Designing a minibinder against a Sphingomonas NarL/FixJ family response regulator

This site poses a problem of mixed chemistry. Acidic side chains and loop backbone need polar partners to replace the water they lose on binding, while the aromatic and aliphatic groups beside them favor close nonpolar packing. The target is a DNA-binding NarL/FixJ family response regulator from Sphingomonas, possibly just one domain of it. Every structure and outcome here comes from computation, with nothing measured.

Target sequence: MTELTLKGCSILVVEDEYLLAEELSAALAAESVQVVGPAATVEQGTAFLRDTPRLNGAILDVNLRGEPVFDLADMLAEQGVPFMFTTGYDASIIPDRFTHVARYEKPLRMSQIIKTMGQLSYDMKV

Starting binder, 68 residues: SELERDFEELLRRLEEGVELLVEAAERILRRYGASEAAVELVRQKIETFGNYAAADIEEFEKKLKAAQ

Co-folded model of the target and the binder:
Amino acid sequence: MTELTLKGCSILVVEDEYLLAEELSAALAAESVQVVGPAATVEQGTAFLRDTPRLNGAILDVNLRGEPVFDLADMLAEQGVPFMFTTGYDASIIPDRFTHVARYEKPLRMSQIIKTMGQLSYDMKV
Amino acid sequence: SELERDFEELLRRLEEGVELLVEAAERILRRYGASEAAVELVRQKIETFGNYAAADIEEFEKKLKAAQ
């Protein structure tokens, strides 16, 4: 199910596994989303955020190698950009300030990711 | 350090290679009538590959530095 409001939305994808990042990007592009990134690192994701003035949403992998994604999540929250987390095998540790944020455990189902992002983007546009 | 300078050079060469590949791909695709949407898609895929390669190289540098 696709919200009409997803067409033309810009969504940042931060995921360090190349093939999964491409799969997410393809699923979003099929919904006419302008995919920002995908970014393999928090540093790359931060650069994309700075370079994208009308970001409508983000999908953040909690289990990025080397650096926690939560500083980037704070930046998104400060800018009012809705986001969701994807989590790996043992990603039960998400800071309390984000307990309200939607999260999906891998392996991902792309239809549920699309549905969640549609709901997040729709709520923001109101 | 010498290790850091060598890795900076490696990443610089990767970036230059990605730029050259993008330029060639765009020129060739346009020559054969590809739409601008298709050209943009290919550019994004090449740049994405470069971003992930750079991330892998940076991670390997960190591991080598930690082993010093």
């Amino acid at each position: 199910m696709t919200e009409l409001t997803l067409k033309g939305c810009s969504i940042l994808v931060v995921e360090d596994e190349y093939l999964l990042a491409e799969e997410l990007s393809a699923a979003l592009a099929a919904e006419s989303v302008q995919v920002v990134g995908p970014a393999a690192t928090v540093e790359q994701g931060t650069a994309f955020l700075r370079d994208t003035p009308r970001l409508n949403g983000a999908i953040l992998d909690v289990n990025l190698r080397g650096e926690p994604v939560f500083d980037l999540a704070d930046m998104l929250a400060e800018q009012g950009v809705p986001f969701m987390f994807t989590t790996g095998y043992d990603a039960s540790i998400i800071p309390d300030r984000f307990t309200h944020v939607a999260r999906y455990e891998k392996p991902l189902r792309m239809s549920q990711i699309i549905k969640t992002m549609g709901q997040l983007s729709y709520d923001m546009k109101v | 350090s010498e290790l850091e300078r060598d890795f900076e050079e490696l990443l610089r060469r990767l970036e230059e290679g990605v730029e050259l590949l993008v330029e060639a791909a765009e020129r060739i695709l346009r020559r054969y009538g590809a739409s601008e949407a298709a050209v943009e898609l290919v550019r994004q895929k090449i740049e994405t590959f470069g971003n992930y390669a750079a991330a892998d190289i940076e991670e390997f540098e960190k591991k080598l530095k930690a082993a010093q």

The starting design docks through its second helix. Binder Lys45 and Asp56 form salt bridges with target Glu22 and Arg65, respectively, and binder Thr48, Asn51 and Tyr52 contact the surface between them. Each step edits the incumbent, meaning the best design so far, and is compared with it.

Step 1. Should arginine be adopted in place of Ala55, the target is predicted to be held more weakly. Ala55, on the second helix, only grazes target Ala40, Thr41, Gln44 and Arg65, and the variant has no reliable docked structure. There may be little room here for a long side chain, especially a positive one near Arg65. The edit is dropped.

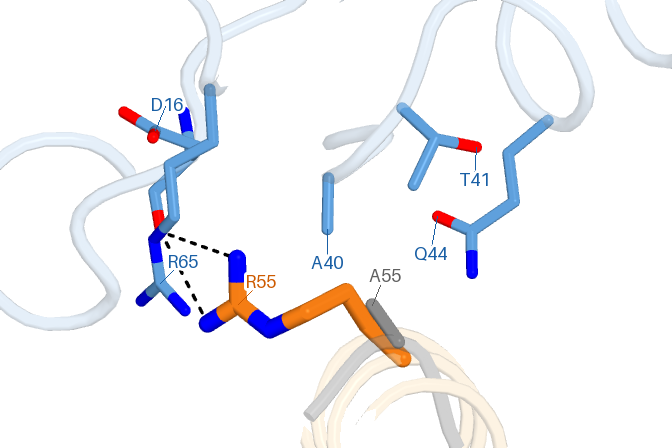
Arginine in place of Ala55 near target Ala40, Thr41, Gln44 and Arg65, with the old side chain gray, the new one orange and target residues blue. In every panel, a dashed line is a polar contact in that particular model; some don't hold up in repeat predictions, and the text doesn't count them.

Step 2. If arginine is put in place of Tyr52, the binder is expected to bind worse. The tyrosine hydrogen-bonds to the backbone of target Glu15 and Ala39 and packs against Asp16, Tyr18, Pro38, Ala39 and Ala40. Arginine leaves the docking uncertain. Its charge might seem to suit the acidic neighborhood, but a flexible chain probably cannot replace a flat ring with a fixed polar tip. Tyr52 stays.

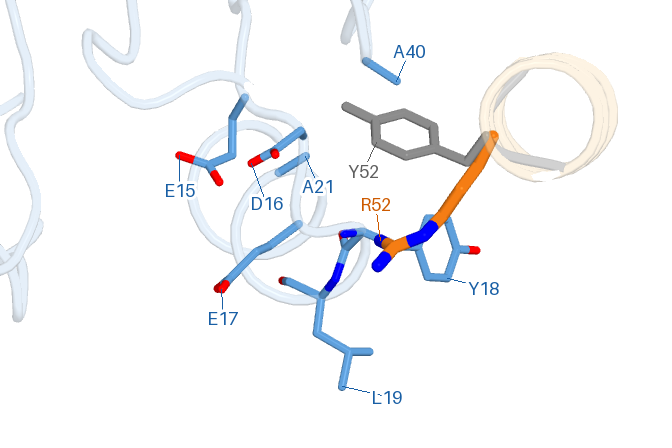
Arginine in place of Tyr52, overlaid on the earlier pose near target Glu15, Asp16, Tyr18 and Ala40.

Step 3. Carrying asparagine in place of Phe49 and threonine in place of Asn51, the binder forms a weaker modelled interaction than the incumbent. Phe49 has no steady target contact, whereas Asn51 packs against target Gln44 and shares a backbone hydrogen bond with it. No dependable pose emerges. Branched threonine may fit poorly there, or losing the ring may unsettle the helix. Neither edit is kept.

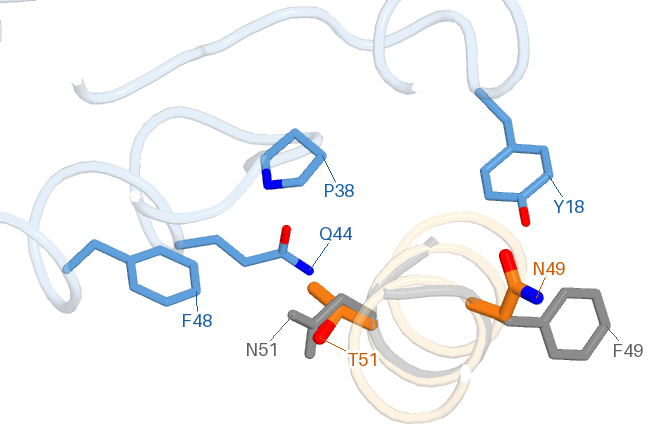
Threonine in place of Asn51 and asparagine in place of Phe49, overlaid on the earlier pose near target Tyr18, Pro38, Gln44 and Phe48.

Step 4. If arginine is introduced in place of both Ala24 and Asn51, predicted binding goes up. Position 24, on the first helix, has no steady target contact before or after. Arg51 keeps the Gln44 contacts, adds hydrogen bonds to the backbone of target Gly37 and Pro38, and packs against Gly37 and Phe48. Its long stem and hydrogen-donating tip suit a hydrophobic patch beside exposed carbonyls, making it the likelier contributor, though it is not tested alone. Both edits enter the incumbent.

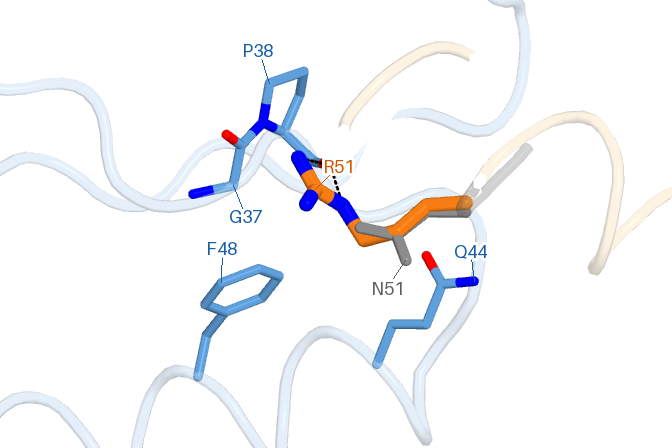
Arginine in place of Asn51, with target Gly37, Pro38, Gln44 and Phe48.

Step 5. Should tryptophan in place of Phe49 and alanine in place of Arg51 be adopted, the predicted hold on the target is far weaker. Phe49 brushes target Tyr18 in the incumbent, and the variant cannot be placed with confidence. Alanine cannot reach the loop that Arg51 binds, a plausible cause, but the bulkier tryptophan may also interfere. Both are discarded.

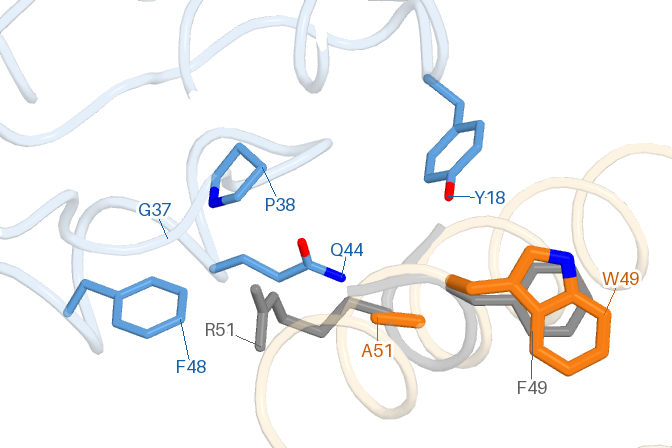
Alanine in place of Arg51 and tryptophan in place of Phe49, with target Tyr18, Gly37, Pro38, Gln44 and Phe48.

Step 6. If alanine goes in place of Val18 and isoleucine in place of Tyr52, the binder is predicted to bind far worse. Binder Val18, on the first helix, has no steady contact with the target, and the variant finds no convincing pose. Isoleucine offers neither a ring nor a hydroxyl for the target's Glu15 and Ala39 backbone, so I suspect that edit most. The incumbent stands.

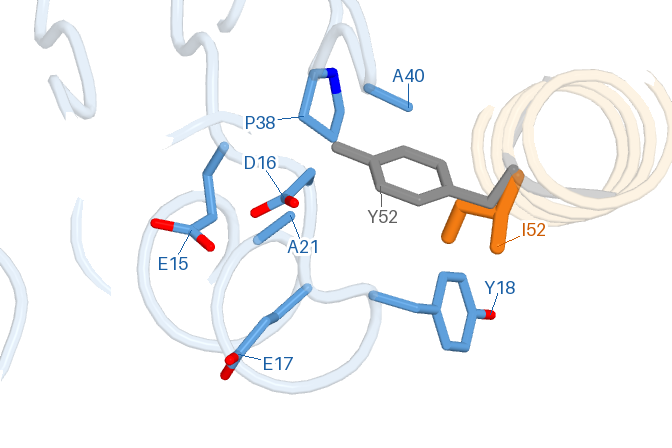
Isoleucine in place of Tyr52, overlaid on the earlier pose near target Glu15, Asp16, Tyr18 and Pro38.

Step 7. Carrying lysine in place of Phe49 and aspartate in place of Glu59, the binder roughly matches the incumbent in predicted binding. Lys49 packs against target Tyr18 and hydrogen-bonds to it, while Asp59 only skims target Arg65, as the glutamate does. Position 49 evidently need not be aromatic, yet the added hydrogen bond brings no clear net gain in this pairing. Neither edit is carried forward.

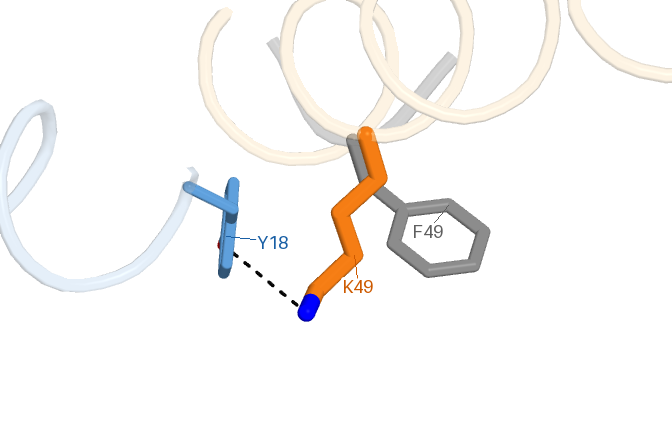
Lysine in place of Phe49, with target Tyr18.

Step 8. If asparagine is applied in place of Phe49 and lysine in place of Ala55, computed binding falls sharply. Both original residues touch the target only lightly, yet the variant has no trustworthy pose. Lysine may repeat the crowding and repulsion near target Arg65 suspected in step 1, although Asn49 could share the blame. Both are dropped.

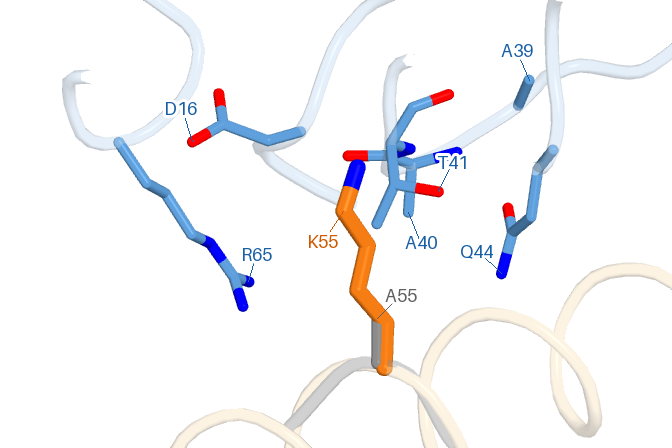
Lysine in place of Ala55, overlaid on the earlier pose near target Ala40, Thr41, Gln44 and Arg65.

Step 9. Should serine in place of Thr48 and valine in place of Asp56 be adopted, the target is expected to be held much more weakly. Thr48 packs against target Tyr18 and Pro38, and Asp56 pairs with Arg65. Serine lacks threonine's methyl group and valine cannot form a salt bridge, so either could explain why the docking becomes unreliable. The incumbent is unchanged.

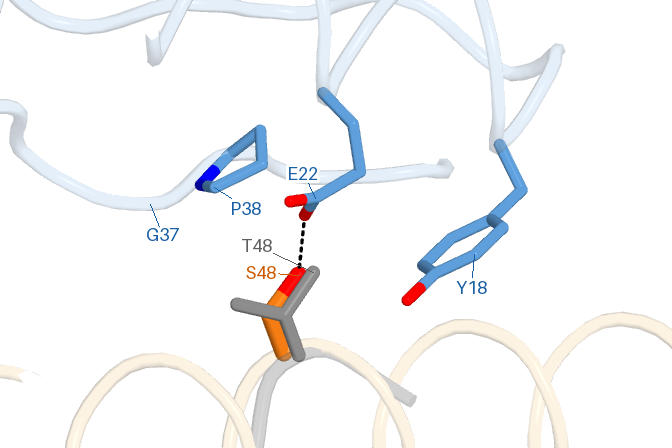
Serine in place of Thr48, with target Tyr18, Glu22, Gly37 and Pro38.

Step 10. If aspartate is put in place of Lys45 and histidine in place of Phe49, the modelled binder binds far worse. No firm pose remains. Reversing the charge at 45 would turn the salt bridge with target Glu22 into a repulsion, the obvious suspect, though the effect of histidine beside target Tyr18 cannot be separated from it. Both are rejected.

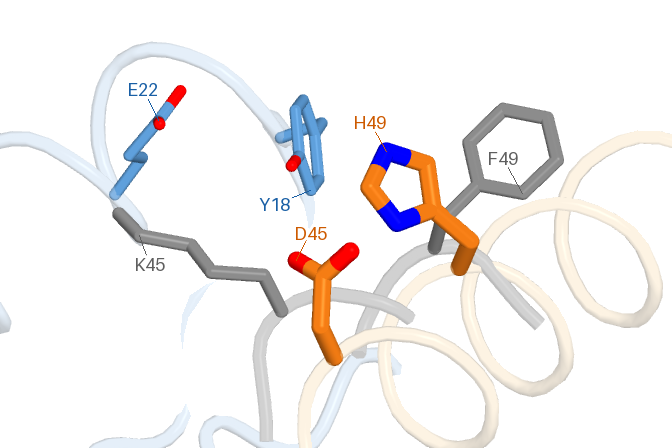
Aspartate in place of Lys45 and histidine in place of Phe49, with target Tyr18 and Glu22.

Step 11. Carrying glutamate in place of Phe49 and leucine in place of Ala55, the binder has a much weaker predicted interaction than the incumbent. Light contacts give way to an unresolved pose. Leucine is uncharged, so any trouble at 55 would point to size, while Glu49 brings negative charge toward an already acidic surface. Neither is retained.

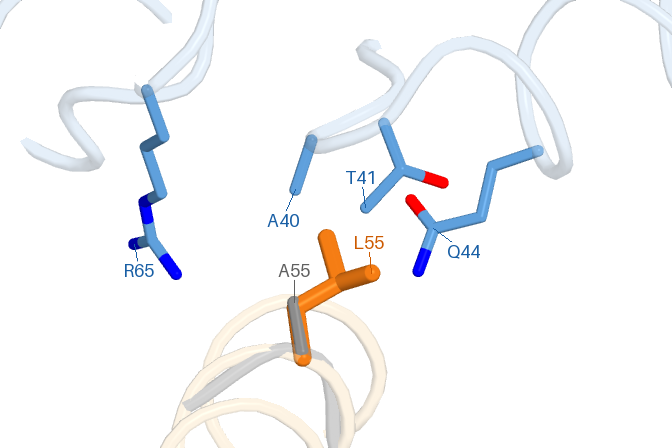
Leucine in place of Ala55, overlaid on the earlier pose near target Ala40, Thr41, Gln44 and Arg65.

Step 12. If tyrosine is introduced in place of Glu59, predicted binding rises. The glutamate, late in the second helix, hardly reaches target Arg65, whereas the tyrosine packs against it. Aromatic rings are good partners for arginine's flat, charged end, and that packing seems worth more than a loosely placed opposite charge. This single edit joins the incumbent.

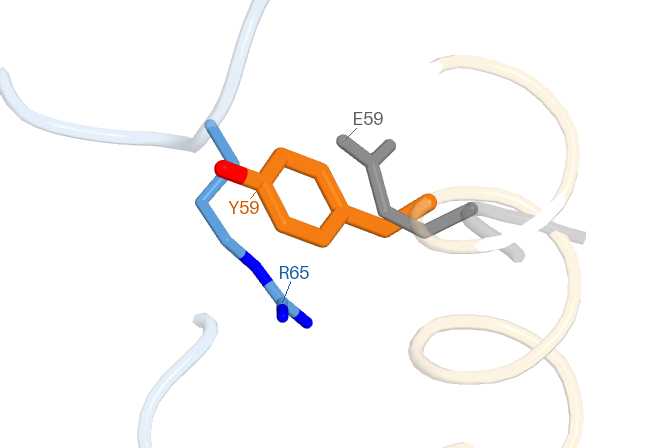
Tyrosine in place of Glu59, with target Arg65.

Step 13. Should serine in place of Val18 and leucine in place of Ala34 be adopted, the target is predicted to be held far more tightly. Neither position, on the first helix and in the connecting loop respectively, contacts the target steadily before or after. Elsewhere, binder Arg13 gains a hydrogen bond to the backbone of target Asp16, despite nearing the like-charged Arg65, and binder Glu16 packs against target Leu19. The edits may reposition the first helix, though their separate shares are unknown. Both are carried forward.

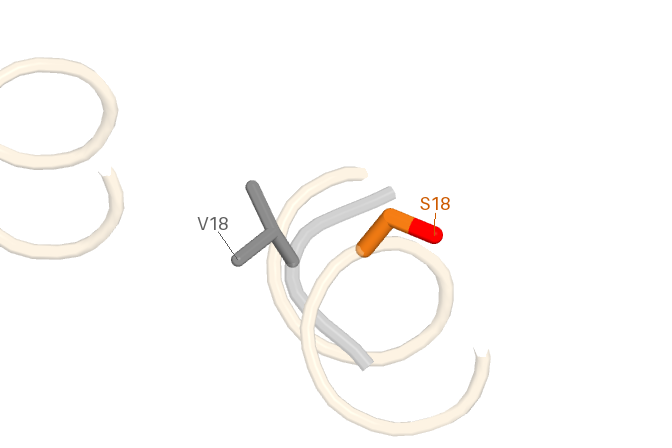
Serine in place of binder Val18, with the old binder overlaid on the new pose and no target residue close enough to draw.

Step 14. If phenylalanine goes in place of Tyr52 and aspartate in place of Ala55, the binder is expected to bind far worse. The variant lacks a credible pose. Phenylalanine keeps the ring but loses the hydroxyl that presumably bonds to the target's Glu15 and Ala39 backbone, and aspartate puts charge into an apparently tight space. Either could be responsible, and both are dropped.

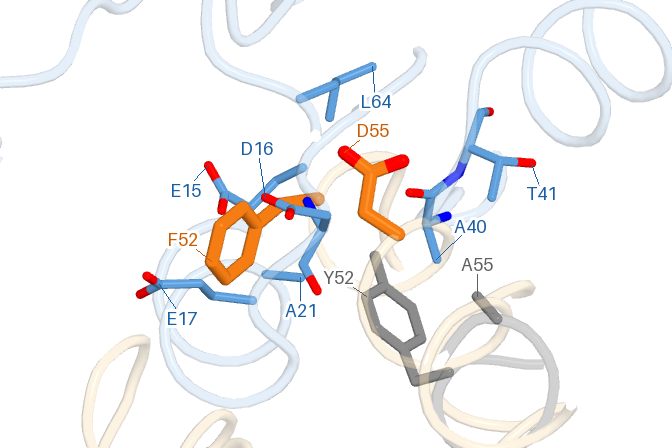
Phenylalanine in place of Tyr52 and aspartate in place of Ala55, overlaid on the earlier pose near target Glu15, Asp16, Ala40 and Thr41.

Step 15. Carrying phenylalanine in place of Tyr52 and arginine in place of Glu61, the binder forms a far weaker computed interaction than the incumbent. It docks differently, with Phe52 packing only against target Tyr18 and the loop hydrogen bonds gone. Position 61, on the second helix, has no steady contact in either form. The hydroxyl may anchor the pose, but this pair cannot establish that. The incumbent stays.

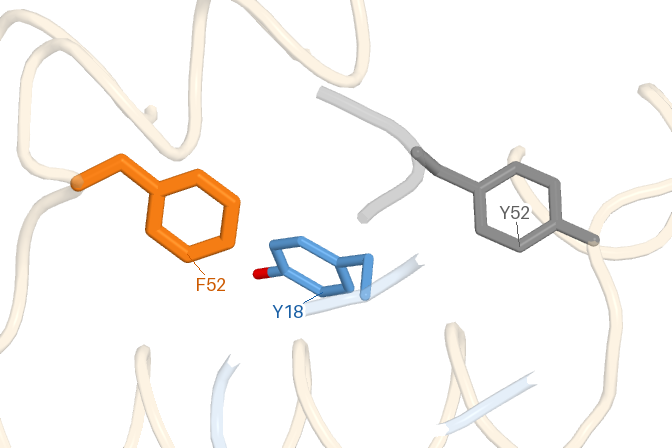
Phenylalanine in place of Tyr52 beside target Tyr18, with the old binder overlaid on the new pose.

Step 16. If isoleucine is applied in place of Ala25, predicted binding drops steeply. Neither residue contacts the target steadily, but binder Arg13 and Glu16 lose the contacts gained in step 13. A larger, branched side chain may alter how the first helix sits against the second. Ala25 is kept.

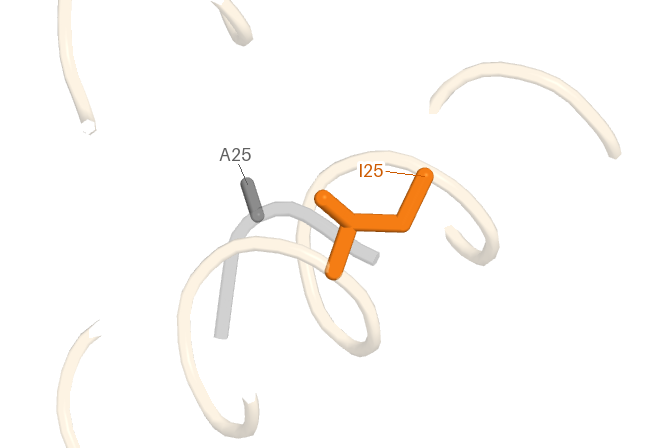
Isoleucine in place of Ala25, with the old binder overlaid on the new pose and no target residue close enough to draw.

Step 17. Should leucine in place of Val39 and phenylalanine in place of Tyr52 be adopted, the modelled hold on the target is far weaker. Binder Val39, early in the second helix, has no steady target contact, and the variant's docking is uncertain. The missing hydroxyl is again a reasonable suspect, although leucine could disturb the binder's own packing. Both are discarded.

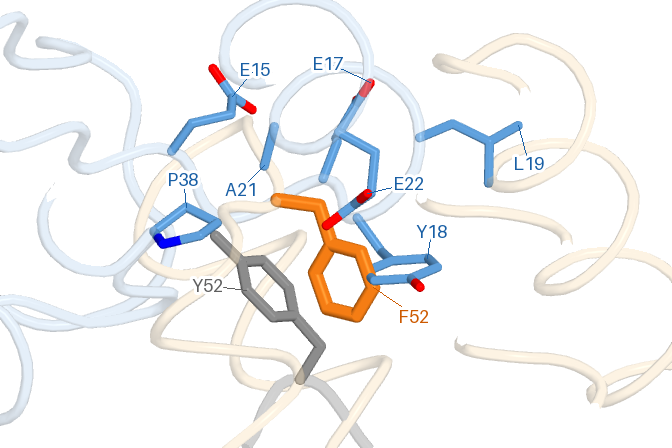
Phenylalanine in place of Tyr52, overlaid on the earlier pose near target Glu15, Tyr18, Ala21 and Pro38.

Step 18. If arginine alone is put in place of Glu61, the binder is predicted to bind far worse. Position 61 still makes no steady target contact, yet binder Arg13 and Glu16 again lose theirs. The contacts do not reveal why. Since this edit is damaging by itself, the loss in step 15 cannot be pinned on phenylalanine alone. Glu61 stays.

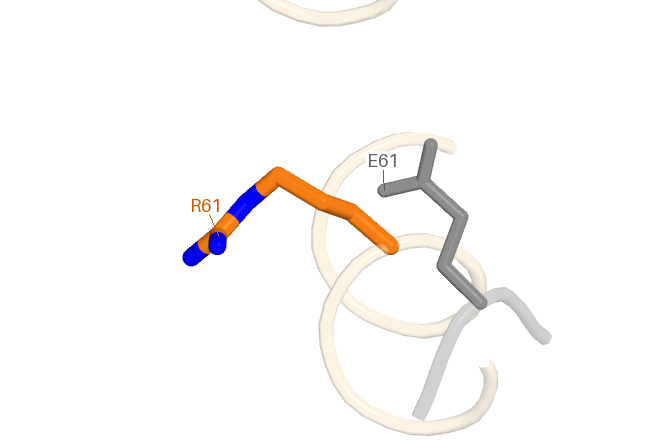
Arginine in place of Glu61, with no target residue close enough to draw.

The best design overall is the incumbent from step 13. It differs from the start by Ser18, Arg24, Leu34, Arg51 and Tyr59, has a confidently modelled interface, and is predicted to bind far better.

Final sequence: SELERDFEELLRRLEEGSELLVERAERILRRYGLSEAAVELVRQKIETFGRYAAADIEYFEKKLKAAQ

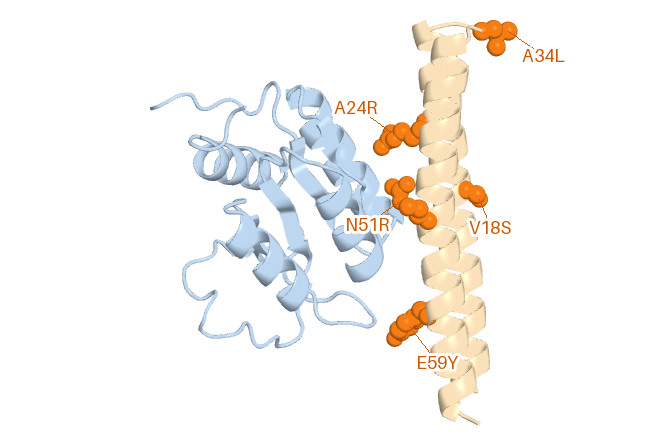
The whole final complex, with the target pale blue, the binder pale orange and side chains that differ from the start as orange spheres.

For this target, the predictions favor a helix that combines packing with hydrogen bonds to loop backbone. At binder position 52 they favor tyrosine, which reaches target Glu15 and Ala39; every variant replacing it fares worse, though only arginine is tested alone. They favor arginine at 51 for target Gly37, Pro38 and Phe48, and tyrosine at 59 against Arg65. Variants that give up the positive charge at 45, or Thr48 together with the negative charge at 56, also lose ground. Position 49 accommodates phenylalanine or lysine beside target Tyr18.

The favored design also engages the first helix, with Arg13 at the target's Asp16 backbone, Glu16 against Leu19, and Leu20 against Tyr18, Leu19 and Glu22. That arrangement appears sensitive to residues outside the interface, so the predictions favor keeping Ser18 and Leu34 together. They argue against anything larger than alanine at 55, isoleucine at 25 and arginine at 61.